# Substitutions in a nanobody designed against ACP S-malonyltransferase

The target is ACP S-malonyltransferase from Planctomycetota.

Target sequence: MRAIMADNDVHGQMNVMVSLLDSEAWREIWLGLNLSVRTFADLCLSHDVSDAVLWQACQKEQIVLITANRNKDGVDSLEATILACNTLTSLPVLTLADPNQISLSRPYANRVVESMLQYLLYIDNYRGVGRLWLP

Starting nanobody, numbered sequentially along the chain: QVQLQESGGGLVQAGGSLRLSCAASGSLSNIIRLGWYRQAPGKQRELVAAINPNGETYYANSVKGRFTISRDNAANTVYLQMNSLKPEDTAVYYCNVIRRESEEDIKAYWGQGTQVTVSS

The two are predicted to dock like this:
Amino acid sequence: MRAIMADNDVHGQMNVMVSLLDSEAWREIWLGLNLSVRTFADLCLSHDVSDAVLWQACQKEQIVLITANRNKDGVDSLEATILACNTLTSLPVLTLADPNQISLSRPYANRVVESMLQYLLYIDNYRGVGRLWLP
Amino acid sequence: QVQLQESGGGLVQAGGSLRLSCAASGSLSNIIRLGWYRQAPGKQRELVAAINPNGETYYANSVKGRFTISRDNAANTVYLQMNSLKPEDTAVYYCNVIRRESEEDIKAYWGQGTQVTVSS
Repeated sequence: MRAIMADNDVHGQMNVMVSLLDSEAWREIWLGLNLSVRTFADLCLSHDVSDAVLWQACQKEQIVLITANRNKDGVDSLEATILACNTLTSLPVLTLADPNQISLSRPYANRVVESMLQYLLYIDNYRGVGRLWLP
Repeated sequence: QVQLQESGGGLVQAGGSLRLSCAASGSLSNIIRLGWYRQAPGKQRELVAAINPNGETYYANSVKGRFTISRDNAANTVYLQMNSLKPEDTAVYYCNVIRRESEEDIKAYWGQGTQVTVSS
């Protein structure tokens, strides 16, 4: 596991989460994980790539994808990709249950960051699970 | 609820073999993964081997080729065959089950642990 990355639909939420990771409450834990934050540009990906391409690129680069995407429709959907391609060693996708509350409530955003850090600290407990929810 | 009971740990000389067993009981539907972890003194707990319901297996690099995970579905038991044991394999070994409780809820279950000690 090398990094976390935001899907297109949660770019603003990632900015809030990253600012909280740098706060006194979480900074030491976050730095101890030795993880970076990656972007589509870092992976040389267009923003319009399919969910399948995005998911596979993240798995190849050992990146945990953060998204609000729950789409189950189509063979290239994120859900279809997980069902077809997920293995025992695959990193989970972390799905925001309520992305809007991250922007509206600092206590909620802190619960999301705490939950994310708990998954990342114990990531080997969650490999192969496919999808997890935040908080 | 899932209950896990490990057995088969003990003292063994380097180069020897042990077979660990983990009997599972309770609510055994919707299991995502079964596995073995180990924790040496002063170390973090690490995943050693895992198996899913489809029979796919995983091994940590430090044990690959020496350890074999297997499952007996009829007995609800997971095994870890440990061959060519080394002193660095000395640890408490924990059985683990990951179960999907609901669409949004994943739960990990742990056994009490069994001591494996490999003498040189």

Every structure and every effect on binding described here comes from computation, not experiment.

## E56D

Does E56D, in CDR2, improve or worsen predicted binding relative to the starting design, our first reference? Neither; it looks neutral.

The binder's Glu56 packs against the target's Thr87 and Leu88 and hydrogen-bonds to the Leu88 backbone. Aspartate, one carbon shorter, keeps only the packing on Leu88. The negative charge they share may matter more than the lost contacts. The reference is unchanged.

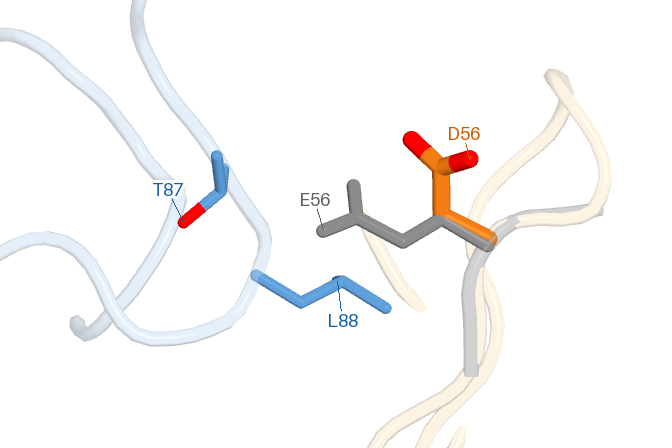
E56D beside the target's Thr87 and Leu88, with the old side chain in gray, the new one in orange and target residues in blue. Each close-up shows one of several predicted models, with close polar atoms joined by dashes; only those that persist from model to model count as bonds in the text.

## I32F

True or false: I32F, in CDR1, is predicted to outperform the reference. False; it falls far short.

Ile32 rests against Val129 in a target loop, a pairing of two aliphatic side chains. With phenylalanine, the complex has no reliable modelled arrangement, so its contacts cannot be read. The rigid ring may be too bulky here. Ile32 stays.

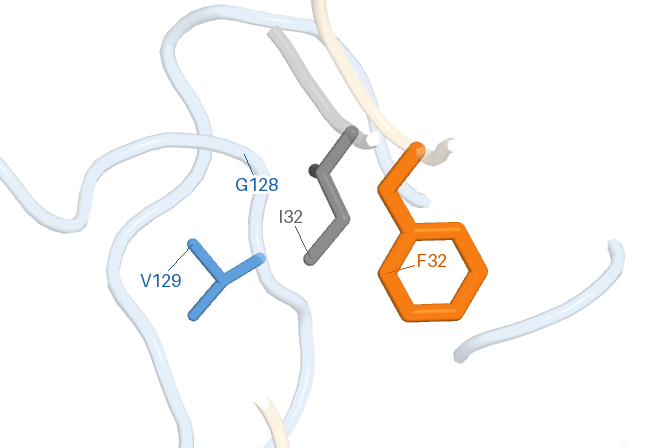
I32F with the target's Gly128 and Val129.

## R33K

Is the design with R33K, in CDR1, predicted to bind worse than the reference? No, better.

Arg33 packs against the target's Leu88 and Asn125 and hydrogen-bonds to the backbone of Asp124 and Arg127. Lysine keeps these bonds and the Leu88 contact, and trades packing on Asn125 for a bond to its backbone. Its compact ammonium group probably fits among the carbonyls at the end of this target helix better than a broad guanidinium does. The R33K design becomes the reference.

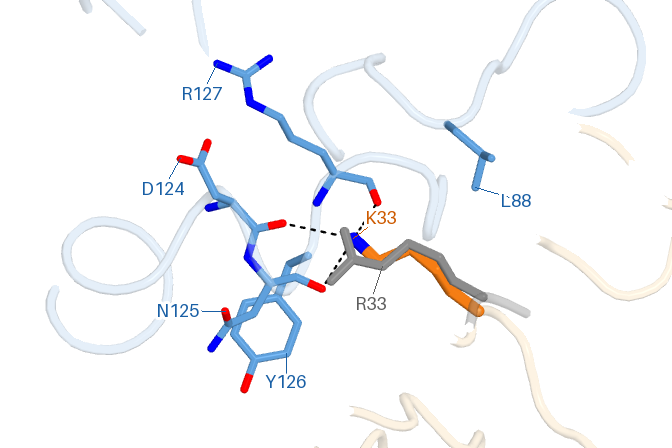
R33K with the target's Leu88, Asp124, Asn125, Tyr126 and Arg127.

## E56D alongside Lys33

With Lys33 in place, does E56D make the modelled binding tighter or looser? Apparently neither.

Aspartate gives up glutamate's packing on the target's Thr87 and its bond to the Leu88 backbone, and now only grazes Leu88. That this costs so little suggests again that being acidic counts for more than those contacts. The reference keeps Glu56.

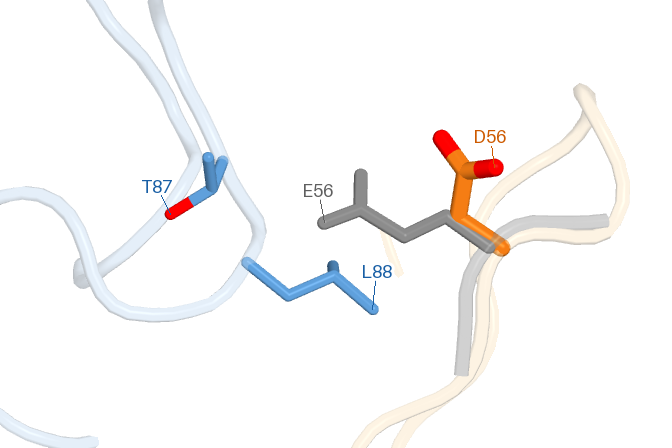
E56D with the target's Thr87 and Leu88.

## E56V

Does the E56V design retain less predicted affinity than the reference? Yes, far less.

Valine replaces the flexible acid beside the target's Thr87 and Leu88 with a short, branched hydrocarbon, and no dependable binding geometry emerges. Since aspartate is tolerated, lost charge and polarity are likelier causes than lost length. The substitution is dropped.

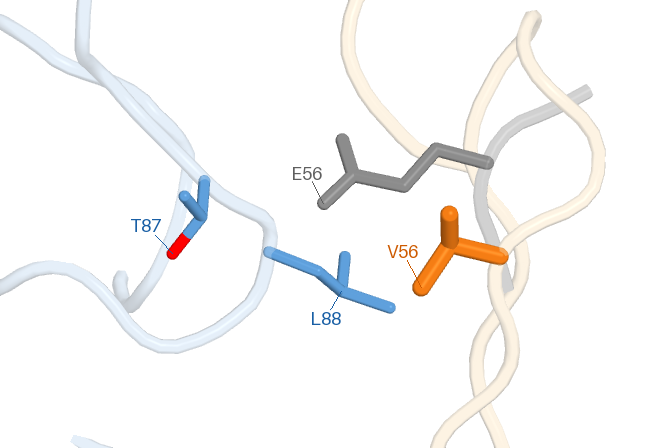
E56V with the target's Thr87 and Leu88.

## E56W

Does E56W outperform the reference in predicted binding? No, it underperforms by a wide margin.

Tryptophan puts a large, uncharged ring system where glutamate meets the target's Thr87 and Leu88. The nanobody can no longer be placed with confidence, so any cause is a guess, though added bulk may compound the loss of the acid. Glu56 remains.

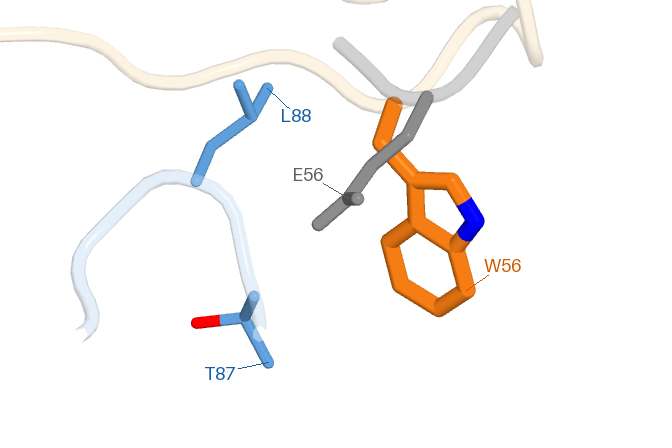
E56W with the target's Thr87 and Leu88.

## E104M

Is E104M, in CDR3, expected to improve or worsen binding? It is expected to improve it.

Both glutamate and methionine pack against Trp133, on a target strand, so the contact partner does not explain the gain. Methionine is similarly flexible but uncharged, and its polarizable sulfur may suit the indole ring better than a carboxylate does. The reference now carries R33K and E104M.

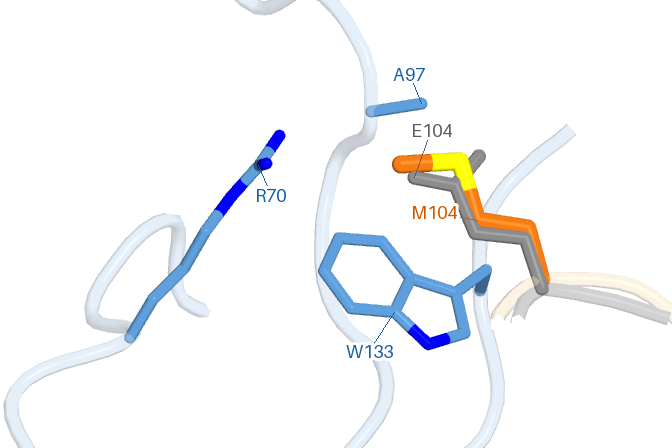
E104M with the target's Arg70, Ala97 and Trp133.

## E56L

True or false: E56L would beat the reference in computed binding. False; it does far worse.

Leucine might seem a natural partner for the target's Leu88, but it only brushes that residue, and glutamate's backbone hydrogen bond and Thr87 contact are gone. Aspartate loses as much without penalty, which points to a need for polarity at position 56. The reference stands.

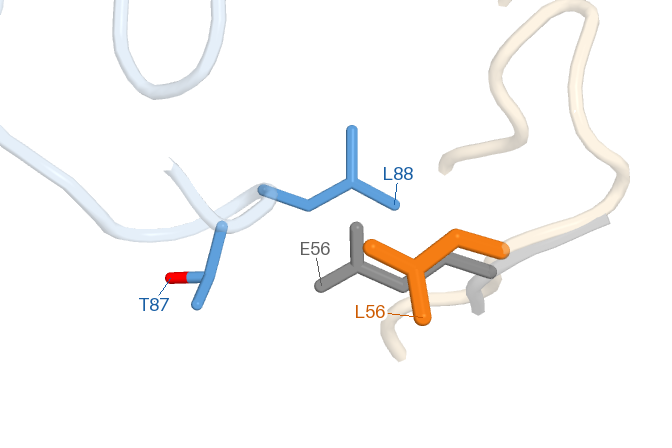
E56L with the target's Thr87 and Leu88.

## M104L

Is the M104L design a worse binder than the reference in the prediction? Yes, much worse.

Leucine packs against the target's Trp133 just as methionine does, so the contacts leave the drop unexplained. Hydrophobicity alone seems insufficient: a branched side chain without sulfur may be unable to settle against the ring in the same way. Met104 is kept.

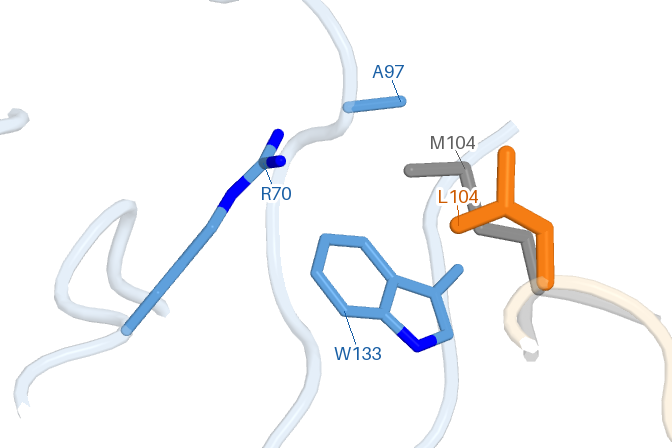
M104L with the target's Arg70, Ala97 and Trp133.

## T57S

After T57S, in CDR2, is the nanobody predicted to bind more or less tightly? Neither; binding looks unchanged.

Threonine and serine both make only glancing contact with the target's Leu88. The substitution keeps the hydroxyl and removes a methyl group that presumably contributes little to the interface. The reference retains Thr57.

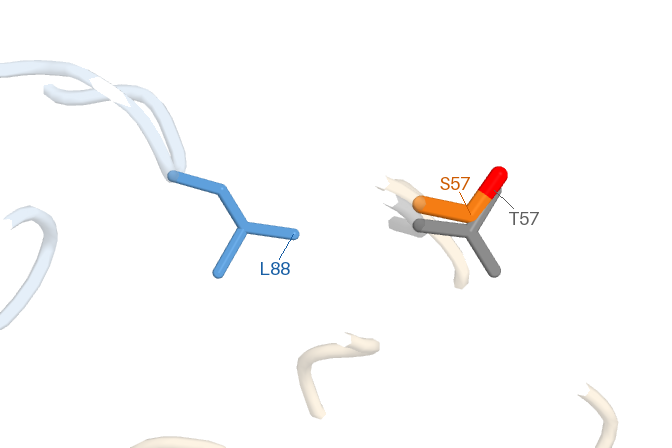
T57S with the target's Leu88.

## M104Y

Does M104Y leave the nanobody with less computed affinity than the reference? Yes, it retains less.

Tyrosine also packs against the target's Trp133, but pairing aromatic rings brings no advantage over methionine. The contacts do not show why; a rigid ring may simply have fewer ways to fit than a flexible chain. Met104 stays.

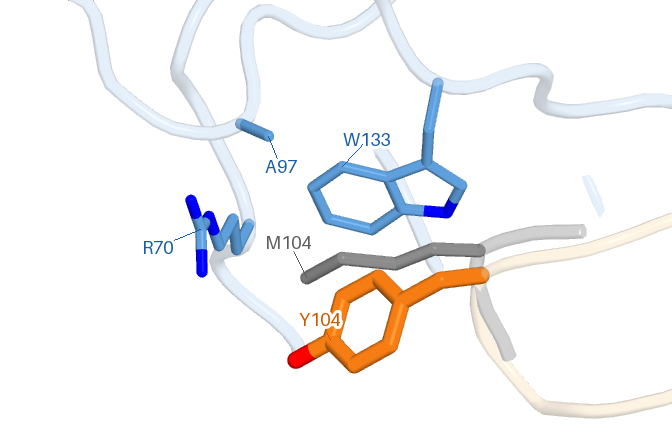
M104Y with the target's Arg70, Ala97 and Trp133.

## E56W alongside Met104

With Met104 present, is E56W predicted to outperform the reference? No, it is far behind.

Once again, replacing the glutamate at the target's Thr87 and Leu88 with tryptophan leaves no trustworthy model of the complex. The gain in CDR3 evidently cannot make up for a bulky, uncharged residue in CDR2. The substitution is set aside.

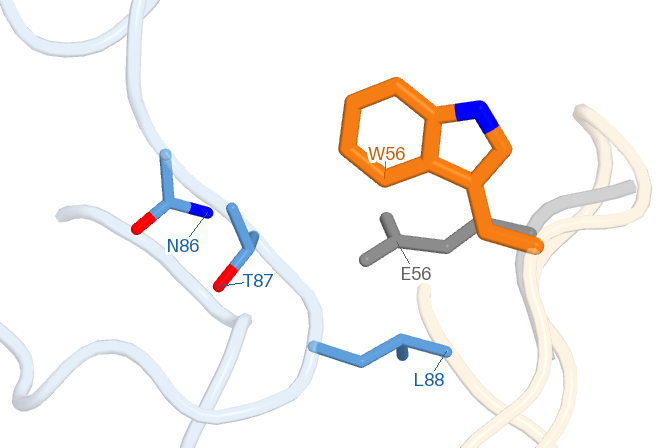
E56W with the target's Asn86, Thr87 and Leu88.

## M104V

Does M104V improve or worsen modelled binding? It worsens it.

Valine still packs against the target's Trp133. Like leucine, it is branched and lacks sulfur, consistent with a preference for methionine's pliable chain, although the contacts do not explain why valine costs less than leucine. The reference is unchanged.

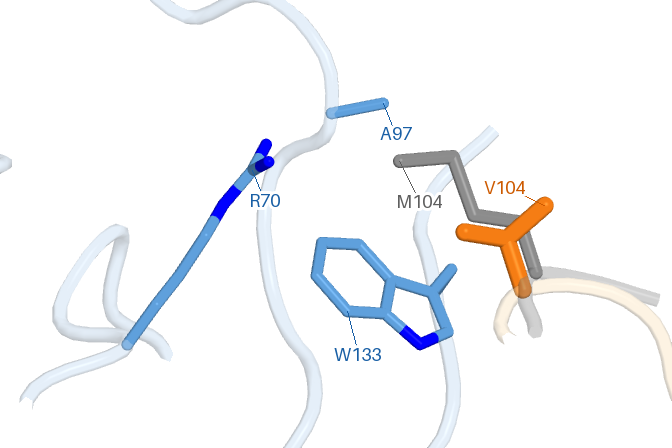
M104V with the target's Arg70, Ala97 and Trp133.

## E56K

True or false: the E56K design is expected to bind better than the reference. False; it underperforms.

Lysine reverses the charge, loses glutamate's contact with the target's Thr87 and bond to the Leu88 backbone, and barely reaches Leu88. Elsewhere, the binder's Arg100 loses its hydrogen bond to the backbone of the target's Arg131. The penalty is milder than for valine, leucine or tryptophan, suggesting that polarity helps here and negative charge helps more. Glu56 is kept.

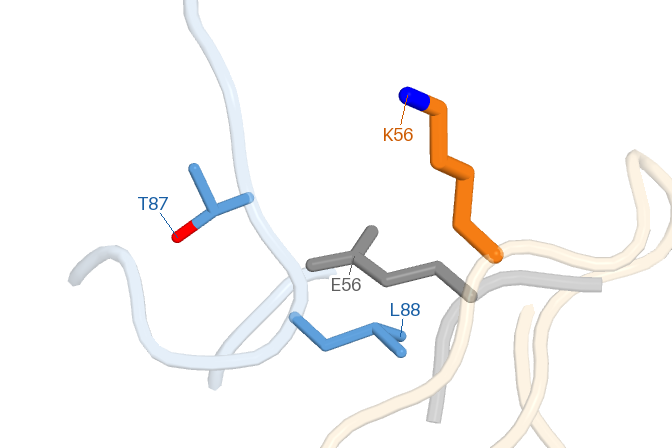
E56K with the target's Thr87 and Leu88.

## I51F

Is the design with I51F, in CDR2, worse at binding than the reference? No, it is predicted to be about equivalent.

Isoleucine and phenylalanine each only skim the target's Leu88. Hydrogen bonds disappear elsewhere, however: from the binder's Lys33 to the target's Asp124 backbone, from its framework Tyr37 to Asn125, and from its Arg100 to the Arg131 backbone. The contacts do not explain the tie, though these bonds may carry little weight. Ile51 stays.

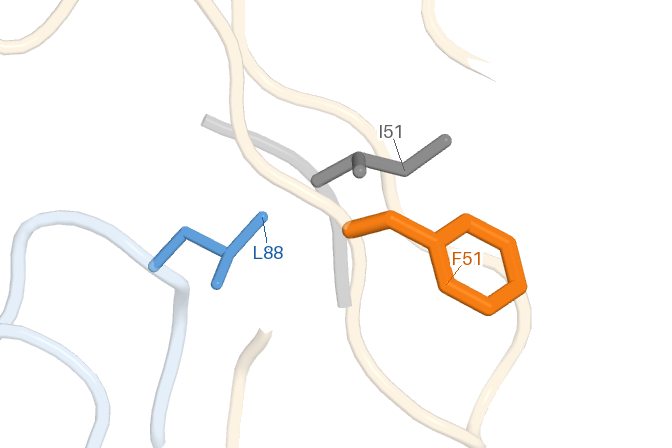
I51F with the target's Leu88.

## I32W

After I32W, is binding modelled as stronger or weaker? Far weaker, it seems.

Isoleucine's packing on the target's Val129 gives way to a complex too uncertain to interpret. Phenylalanine has the same effect, so the space beside this target loop probably admits an aliphatic side chain but not a large ring. The reference keeps Ile32.

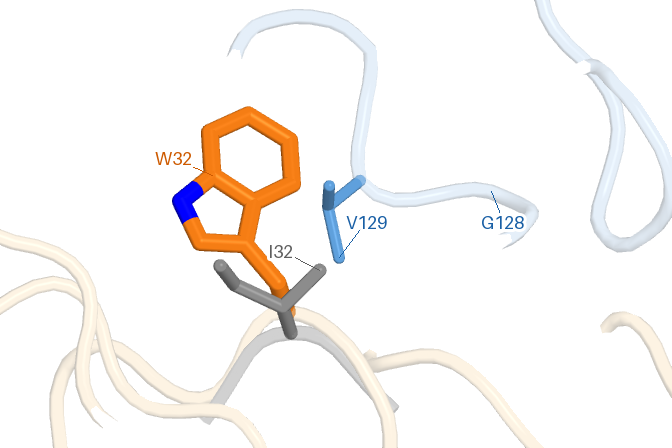
I32W with the target's Gly128 and Val129.

## A50N

Does A50N, in CDR2, retain less predicted affinity than the reference? No, about the same.

Alanine scarcely meets the target's Leu88, whereas the longer asparagine packs against it. A polar amide is an indifferent partner for leucine, and the cost of shielding it from water may cancel the added contact. Ala50 remains.

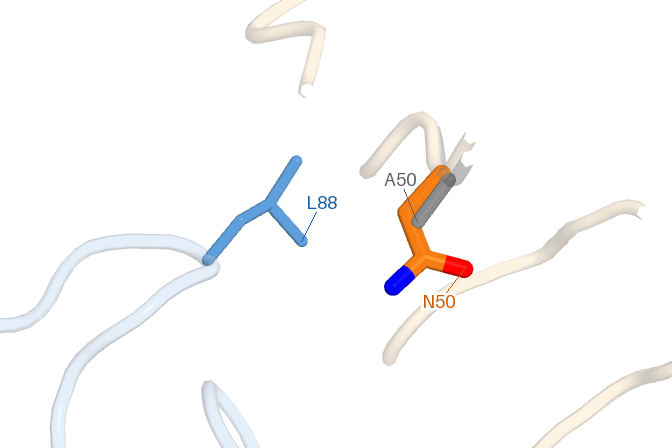
A50N with the target's Leu88.

## A108L

Does A108L, in CDR3, outperform the reference in computed binding? Yes, it does.

Alanine only grazes the target's Tyr126, while leucine packs against both Asn125 and Tyr126 on the target helix. The binder's Ile98 also gains packing on the target's Val129, although Lys33 loses its bond to the Asp124 backbone. The extra nonpolar contact probably outweighs that loss. This design becomes the reference.

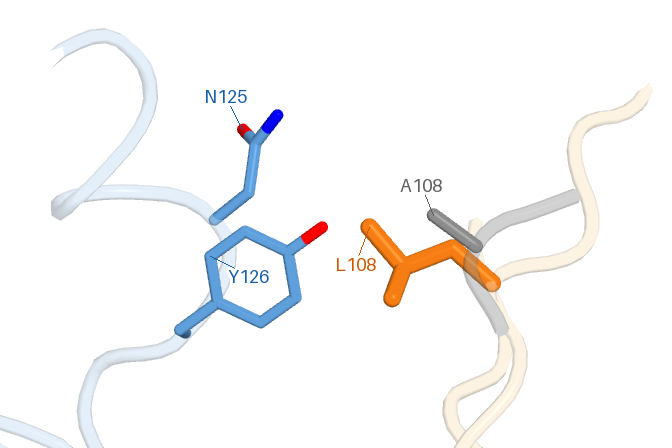
A108L with the target's Asn125 and Tyr126.

## What this target wants from a binder

The best design combines R33K, E104M and A108L. It is predicted to bind far better than the starting nanobody, with a confidently modelled interface.

Final sequence: QVQLQESGGGLVQAGGSLRLSCAASGSLSNIIKLGWYRQAPGKQRELVAAINPNGETYYANSVKGRFTISRDNAANTVYLQMNSLKPEDTAVYYCNVIRRESEMDIKLYWGQGTQVTVSS

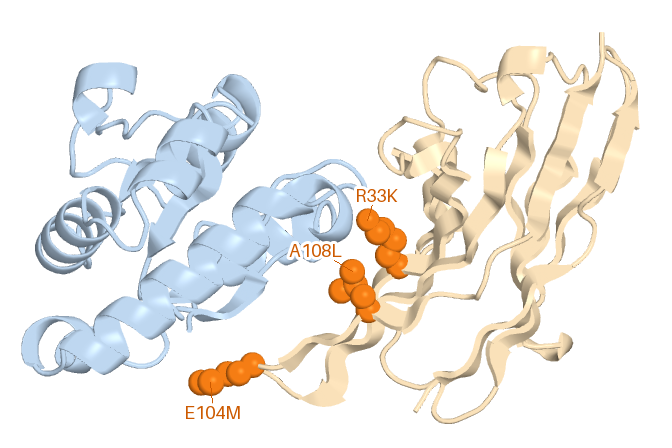
The whole final complex, with the target in pale blue, the binder in pale orange and side chains that differ from the start as orange spheres.

At the target's Thr87–Thr89 loop, the binder's Lys33, Ala50, Asn52, Glu56 and Tyr58 gather around Leu88. The predictions favor an acid at position 56, either glutamate or aspartate; lysine is worse, and valine, leucine and tryptophan are far worse. At position 33 they favor lysine over arginine, and in the final model it hydrogen-bonds to the backbone of the target's Arg127.

Around the target's Tyr126 and Val129, the predictions favor aliphatic packing, supplied by the binder's Ile32, Ile98, Ile106 and Leu108. Position 108 benefits from growing from alanine to leucine, whereas large aromatic rings at position 32 are best avoided.

Along the target's Arg131–Trp133 strand, the binder's Arg100 bonds to the Arg131 backbone, Ile106 packs on Leu132, and Glu103 and Met104 meet Trp133. The predictions favor flexible, uncharged methionine at position 104 over glutamate, tyrosine, valine and especially leucine. The substitutions tried at positions 50, 51 and 57 make little predicted difference.